# Side-chain replacements in a minibinder against an NAD(P)-dependent oxidoreductase

The target is an NAD(P)-dependent oxidoreductase from Mycobacteriales, or possibly one domain of it.

Target sequence: MTFTRHSVSFLGLGDMGSVLARTAMNAGHPTLVWNRTAARTAALVEEGATAAADPAQALDADLIVVCLFDQASVHEVLDPVVHRLAGRRLVNLTTTSPNGARELARWAASHGAEYLDGGIMATPEMIATPQSAILYSGSATAFEEHRELLELWGATEFFGDDVKTGLRVAGV

Starting binder: MTEEERKDKEDRAFGKKLLMIYAPMVEFAEQNGKDVDEYAEIAERKIEENLEKYKVFMEKKYKR

A model of the two together, with the target as the first chain:
Amino acid sequence: MTFTRHSVSFLGLGDMGSVLARTAMNAGHPTLVWNRTAARTAALVEEGATAAADPAQALDADLIVVCLFDQASVHEVLDPVVHRLAGRRLVNLTTTSPNGARELARWAASHGAEYLDGGIMATPEMIATPQSAILYSGSATAFEEHRELLELWGATEFFGDDVKTGLRVAGV
Amino acid sequence: MTEEERKDKEDRAFGKKLLMIYAPMVEFAEQNGKDVDEYAEIAERKIEENLEKYKVFMEKKYKR
């Protein structure tokens, strides 16, 4: 069964980012990868991913997955290219505090991007197993349109349309 | 509802969330020969990191 043809990019190829990217790529999604240490892309490129030369190039995808070390790293990577975020869809799987997730949601919205925050309830080894789960909040549109991709990594729960309030917004 | 009753409901709801996240992590560790105590600690850390997100979800139970 074919999956959607949505392209997906991955900023950050630590153990978690690499397994997320490989899973998406193996399911047939056009997969773009970037890492600060460019050599980390080599295995995925050999397997069929495309390496982005810089973070700006990684933003040219239907869904942009950020899986970096911490929230400061998210800003370090994306602030220089923030003007390219308008109209884009971000999924932040980087570990962040609840206040940090709210800050990132407001930051993304202020630059015209849709934002999903994901809390990964799994180790890298658990990804794509029945025990894996990822809890999302933020843009209902981004979640629903990319649900098939997001479900590849584990069971999904969506518990809010707006990360800063945690309330569902009906019809958005 | 008193503040004490509201806190008690929050504690029970949080306990249920712990079981929903904690048990799969331990199950995976057991089935795959991983260190169960290590995986339990990972589960607790992930729950703590996401506690406030869960609290907002659970507050719908206490709106009166």

Nothing here is measured: the structures and the effects on binding are all computer predictions.

## Lysine 34 to leucine, glutamate 49 to glutamine

The binder's loop residue Lys34 forms a salt bridge with target Glu125, while its Glu49 grazes target Thr95, Thr96 and Pro98. With leucine and glutamine in their places, would it bind differently from the parent, the best design so far?

Yes, far more weakly, by prediction. No reliable binding arrangement emerges. Leucine cannot pair with a carboxylate, which may explain the loss. The starting design remains the parent.

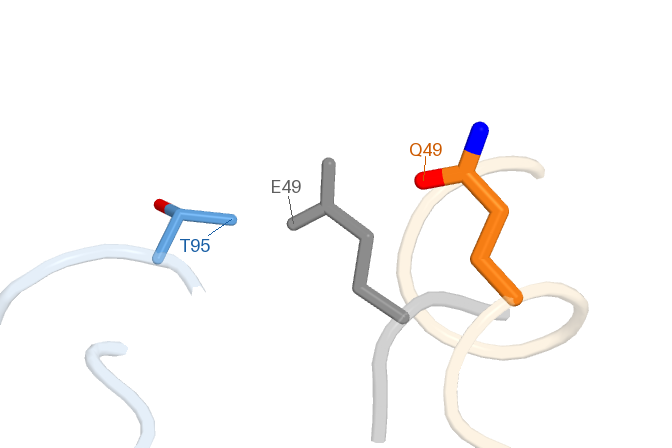
Glutamate 49 to glutamine on the parent's pose near target Thr95, with the old side chain gray, the new orange and the target blue. These views use one predicted model apiece and draw its polar contacts as dashes; only those that persist from model to model count as bonds in the text.

## Lysine 34 to phenylalanine, tyrosine 54 to aspartate

Binder Lys34 pairs with target Glu125, and binder Tyr54 has no lasting contact. Does replacing them with phenylalanine and aspartate improve or spoil binding?

It badly spoils predicted binding, and the binder's placement becomes uncertain. The missing salt bridge is again a suspect, though aspartate may also unsettle the second helix.

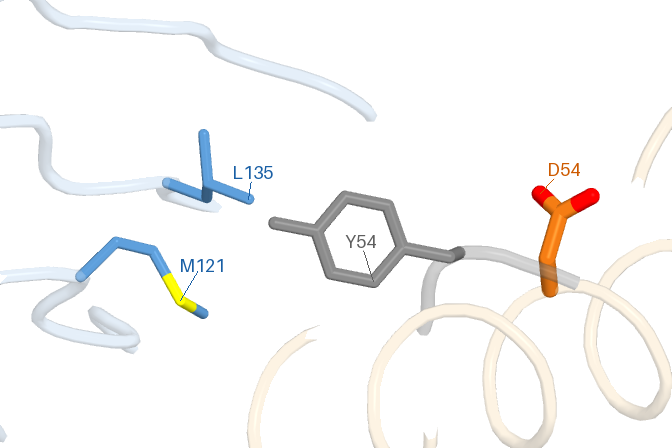
Tyrosine 54 to aspartate on the parent's pose, with target Met121 and Leu135.

## Lysine 34 to phenylalanine, glutamate 49 to alanine

Would the binder be better or worse with phenylalanine for Lys34, the partner of target Glu125, and alanine for the lightly contacting Glu49?

Far worse, as modelled, with no dependable pose. All three mutants lacking Lys34 fare alike, which suggests its charge matters, although none changes it alone.

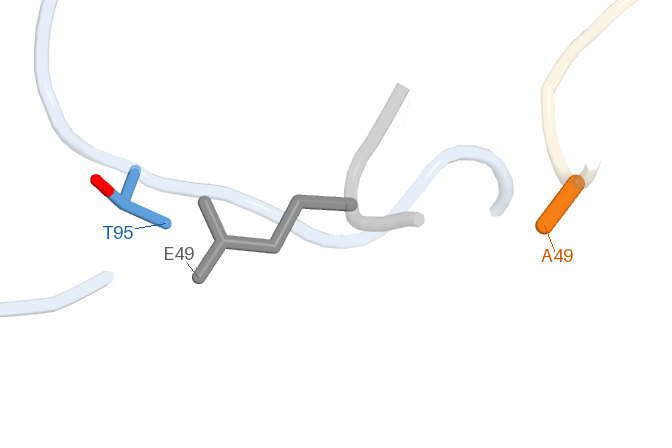
Glutamate 49 to alanine on the parent's pose, with target Thr95.

## Phenylalanine 28 to threonine, valine 56 to asparagine

Phe28, in the binder's first helix, rests against target Glu125, Met126 and Gln131, while binder Val56 brushes target Arg102. Suppose they become threonine and asparagine: what happens?

Binding is predicted to weaken greatly, leaving no trustworthy complex. Threonine is probably too small to cover the same surface as the ring.

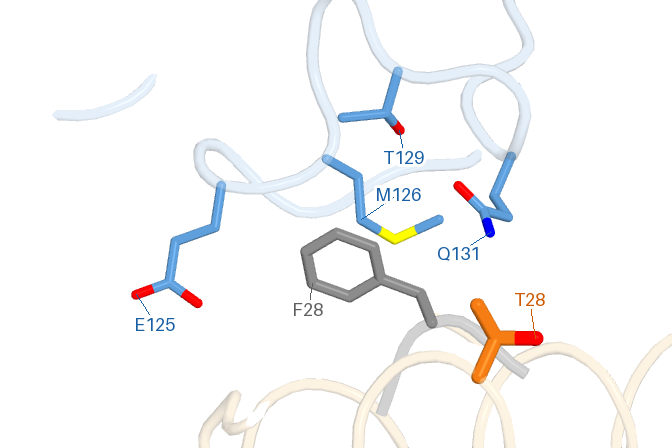
Phenylalanine 28 to threonine on the parent's pose, with target Glu125, Met126 and Gln131.

## Phenylalanine 28 to lysine, glutamate 52 to valine

Binder Phe28 covers the target's Met126 patch, and binder Glu52 lies against target Pro98. Should lysine and valine at these positions go into affinity maturation?

No; they severely undermine predicted binding, and no convincing pose forms. Lysine could in principle pair with target Glu125, but may be a poor substitute for a broad nonpolar face.

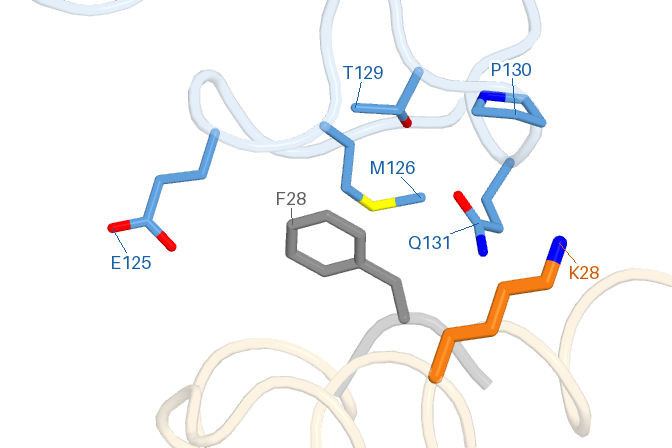
Phenylalanine 28 to lysine on the parent's pose, with target Glu125, Met126 and Gln131.

## Proline 24 to valine, phenylalanine 28 to histidine

Binder Pro24 and Phe28 both touch target Gln131. Would a mutant with valine and histidine there bind differently from the parent?

Yes, predicted binding is much weaker, and its geometry is unclear. Histidine keeps a ring, but perhaps one too small and polar for the neighbouring target Met126. Valine may share the blame.

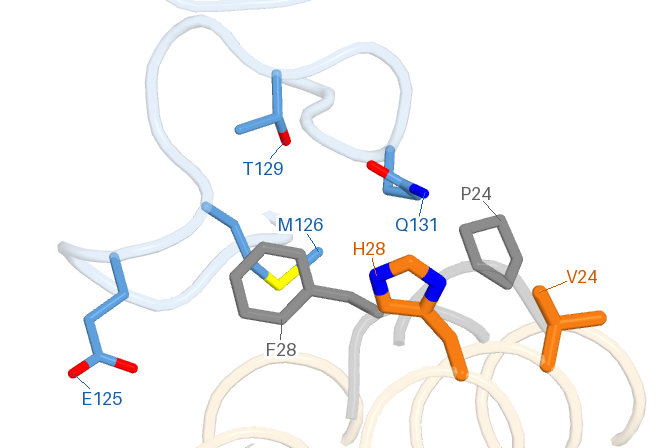
Proline 24 to valine and phenylalanine 28 to histidine on the parent's pose, with target Glu125, Met126 and Gln131.

## Phenylalanine 28 to leucine, lysine 53 to methionine

Binder Phe28 sits over target Met126, and binder Lys53 forms a salt bridge with target Asp117. Do leucine and methionine in their places help or harm?

They greatly harm predicted binding, and the new contacts cannot be trusted. Methionine gives up the charge, and leucine offers less surface than the ring. Every mutant lacking Phe28 suffers, which implicates that residue without isolating it.

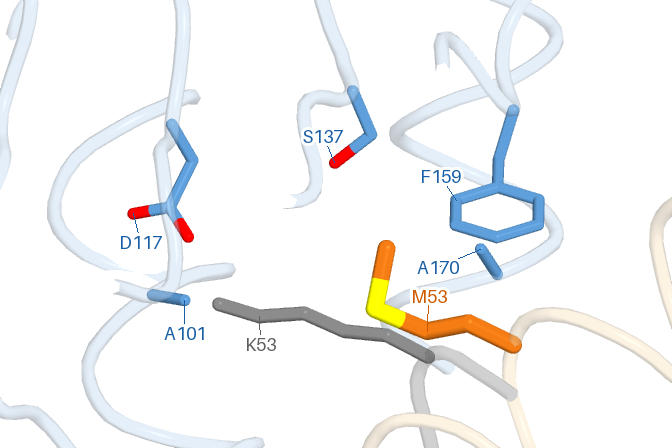
Lysine 53 to methionine, with target Asp117, Ser137 and Phe159.

## Glutamate 52 to leucine

Glu52, in the binder's second helix, leans on target Pro98. Would leucine make the binder better or worse?

Neither, by prediction. The pose shifts, and leucine still meets Pro98, so this contact seems not to need a charge. The parent stays.

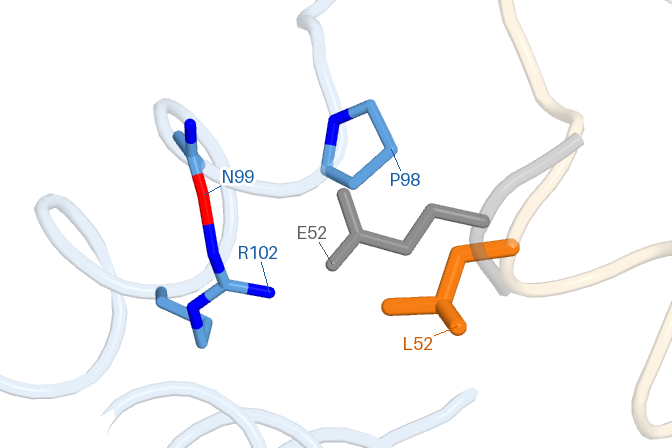
Glutamate 52 to leucine, with target Pro98, Asn99 and Arg102.

## Glutamate 49 to aspartate, glutamate 52 to glutamine

Binder Glu49 skims target Thr95, Thr96 and Pro98, and binder Glu52 rests on that proline. What happens if they become aspartate and glutamine?

Little change in binding is predicted, and neither is kept. In a shifted pose, Asp49 grazes only Pro98, while Gln52 stays against it. This edge of the interface appears tolerant of conservative replacements.

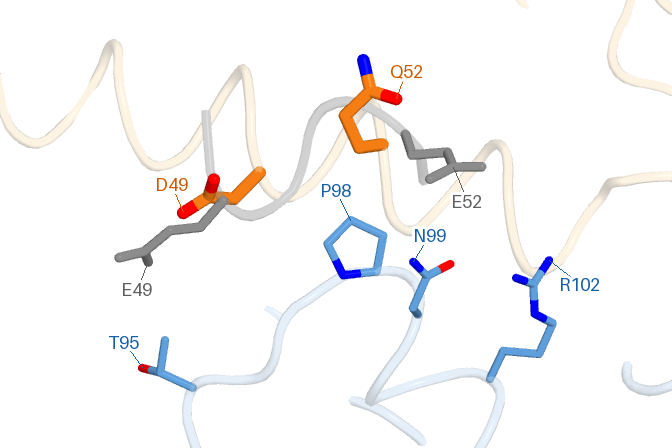
Glutamate 49 to aspartate and glutamate 52 to glutamine, with target Thr95, Pro98 and Arg102.

## Glutamate 27 to serine, valine 56 to aspartate

Binder Glu27 just reaches target Gln131, and binder Val56 just reaches target Arg102. Should serine and aspartate replace them?

No; they weaken predicted binding. The binder shifts, with Ser27 still brushing Gln131 and Asp56 grazing target Ala170 instead of pairing with Arg102. Both new residues are poor helix formers, a possible cause.

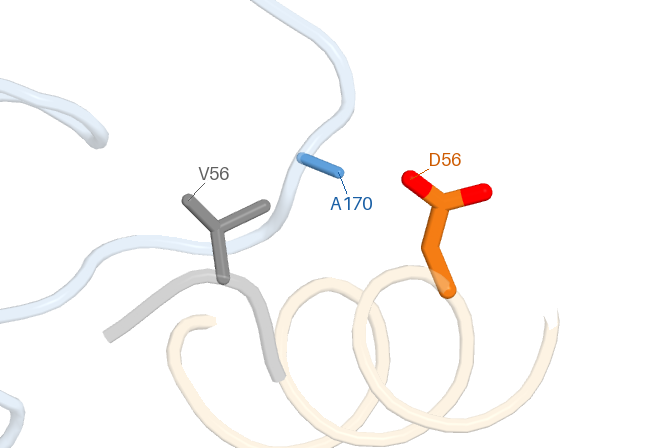
Valine 56 to aspartate near target Ala170, with the parent laid onto the mutant's pose.

## Lysine 53 to arginine, tyrosine 54 to tryptophan

Binder Lys53 pairs with target Asp117, while binder Tyr54 lacks a steady partner. Would arginine and tryptophan make the binder behave differently?

No, predicted binding is essentially unchanged, so the parent stays. Arg53 keeps the salt bridge and touches target Gly119, Leu135 and Phe159, and Trp54 also meets Leu135. As the pose shifts, binder Val56 and Lys60 reach target Phe159 and binder Phe57 reaches target Glu157, but binder Lys46 leaves target Met121. The gains and losses may cancel.

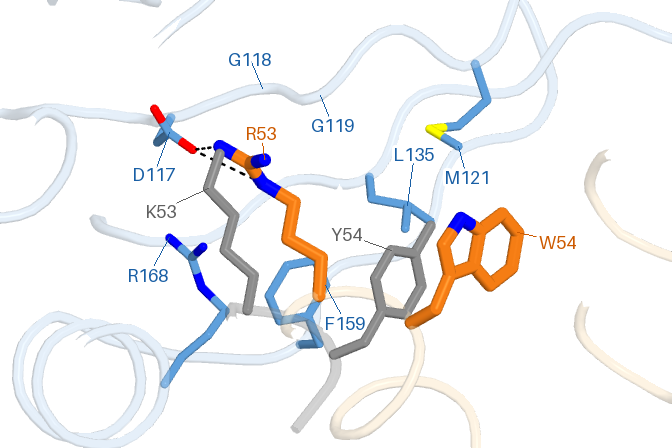
Lysine 53 to arginine and tyrosine 54 to tryptophan, with target Asp117, Leu135 and Phe159.

## Proline 24 to lysine, methionine 25 to phenylalanine

Binder Pro24 touches target Gln131, and binder Met25 lies against target Ala122 and Met126. Do lysine and phenylalanine there improve or spoil binding?

They improve predicted binding, and this mutant becomes the parent. The pose adjusts: Lys24 retains Gln131, binder Glu27 settles against it too, and Phe25 adds target Met121 to methionine's contacts. The ring may fill this nonpolar patch better, and removing proline may steady the first helix; their contributions cannot be separated.

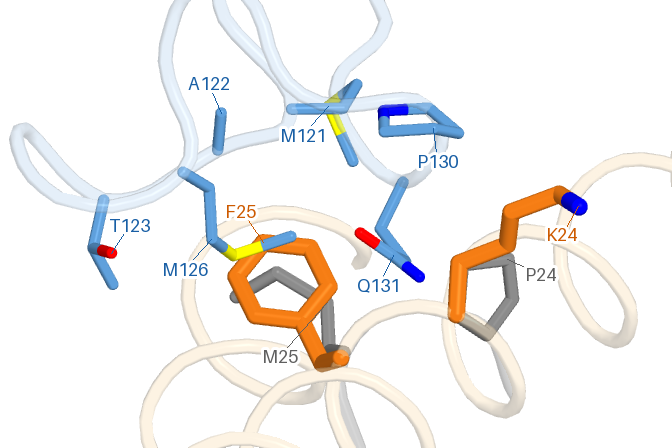
Proline 24 to lysine and methionine 25 to phenylalanine, with target Met121, Ala122, Met126 and Gln131.

## Valine 26 to isoleucine

Val26, in the binder's first helix, makes no persistent target contact. Would isoleucine be better or worse?

Better, as modelled, and it is carried forward. Ile26 also stays off the target, but binder Asn50 now meets target Leu135, and binder Val56 presses against target Arg102. The extra methyl group may act indirectly, by adjusting the binder's internal packing.

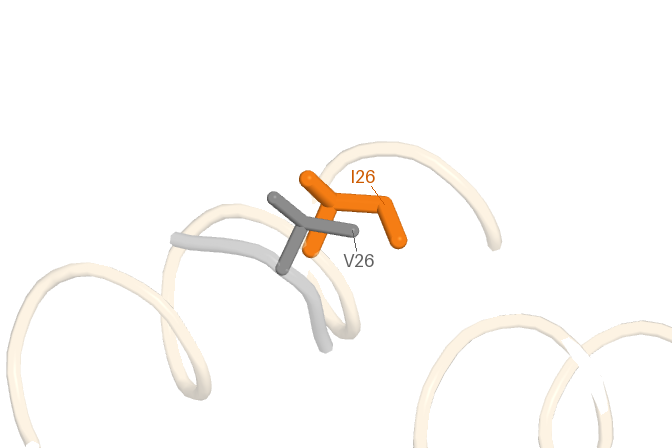
Valine 26 to isoleucine, with no target residue near enough to draw.

## Lysine 16 to arginine, asparagine 50 to glutamate

Binder Lys16 has no regular target partner, while binder Asn50 touches target Met121 and Leu135. Suppose they become arginine and glutamate: what happens?

Binding is predicted to improve, and both join the parent. Arg16 makes no lasting contact, and Glu50 keeps the same neighbours. Binder Lys53 loses a hydrogen bond to target Thr96, and binder Tyr54 loses touch with target Phe159. The contacts do not explain the gain, though glutamate generally suits a helix better than asparagine.

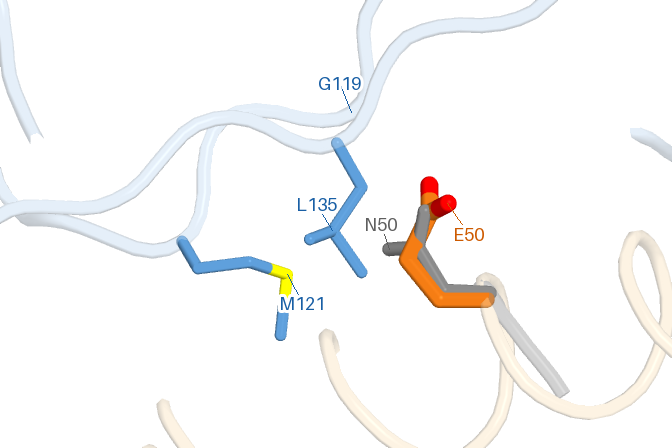
Asparagine 50 to glutamate, with target Gly119, Met121 and Leu135.

## Lysine 46 to leucine

Binder Lys46 hydrogen-bonds to the backbone of target Ile120 and lies along Met121. Should leucine at this position go into affinity maturation?

No; it reduces predicted binding. Leu46 still touches Met121, but its side chain cannot donate a hydrogen bond, the likely cost. Binder Phe14 and Phe57 also lose contact with target Leu135 and Phe159, respectively.

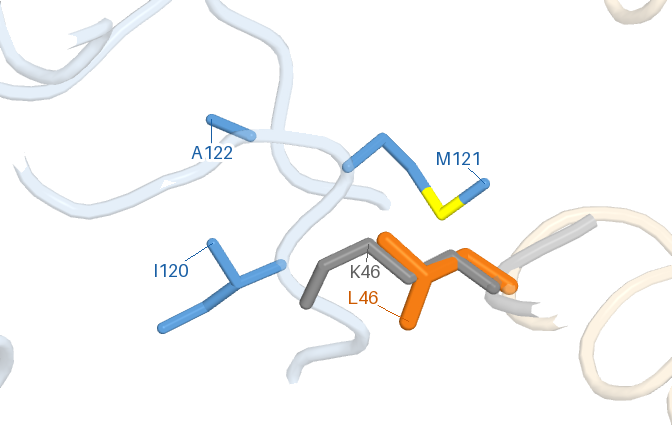
Lysine 46 to leucine, with target Ile120, Met121 and Ala122.

## Phenylalanine 57 to isoleucine

Binder Phe57 rests on target Phe159, Gly160 and Asp161. Would isoleucine there change binding?

No, hardly at all by prediction, and the parent stays. Ile57 keeps Phe159 and Gly160, suggesting that a smaller nonpolar side chain suffices.

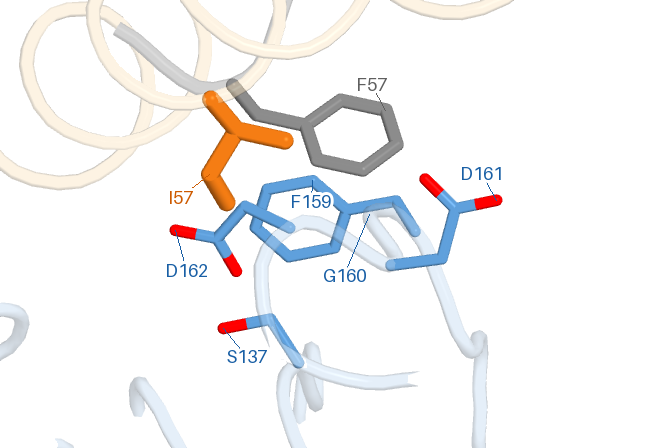
Phenylalanine 57 to isoleucine, with target Phe159, Gly160 and Asp161.

## What does this target want from a binder?

The best design carries lysine 16 to arginine, proline 24 to lysine, methionine 25 to phenylalanine, valine 26 to isoleucine and asparagine 50 to glutamate. It is predicted to bind far better than the starting design, with a confidently modelled interface.

Final binder: MTEEERKDKEDRAFGRKLLMIYAKFIEFAEQNGKDVDEYAEIAERKIEEELEKYKVFMEKKYKR

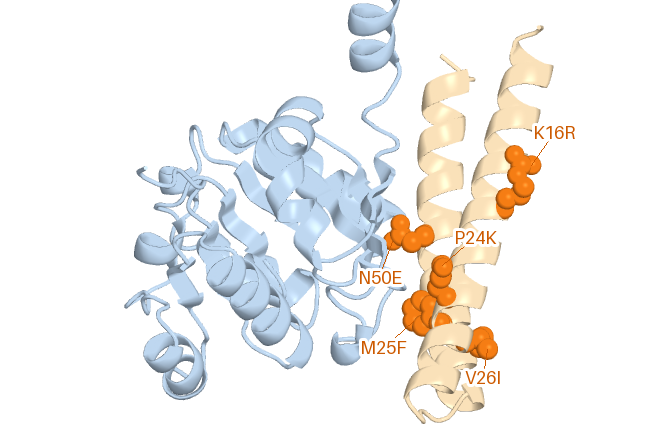
The final complex, with the target pale blue, the binder pale orange and the replaced side chains as orange spheres.

The predictions favor a nonpolar centre, with binder Phe14, Ile21, Phe25 and Phe28 covering target Met121, Ala122, Met126 and Leu135. Around it, they favor positive charges at binder positions 34 and 53, facing target Glu125 and Asp117, and a hydrogen-bond donor at 46 for the target's Ile120 backbone. Binder Lys17, Gln31, Tyr39 and Lys60 add polar links to target Glu157, Gln131, Thr123 and Asp162, respectively, though no mutant tests them.

Binder positions 52 and 57 appear tolerant, and isoleucine at 26 seems to help from outside the interface. The predictions argue against losing Lys46 and, on the evidence of paired replacements, against losing Phe28 or Lys34 or placing poor helix formers in either helix.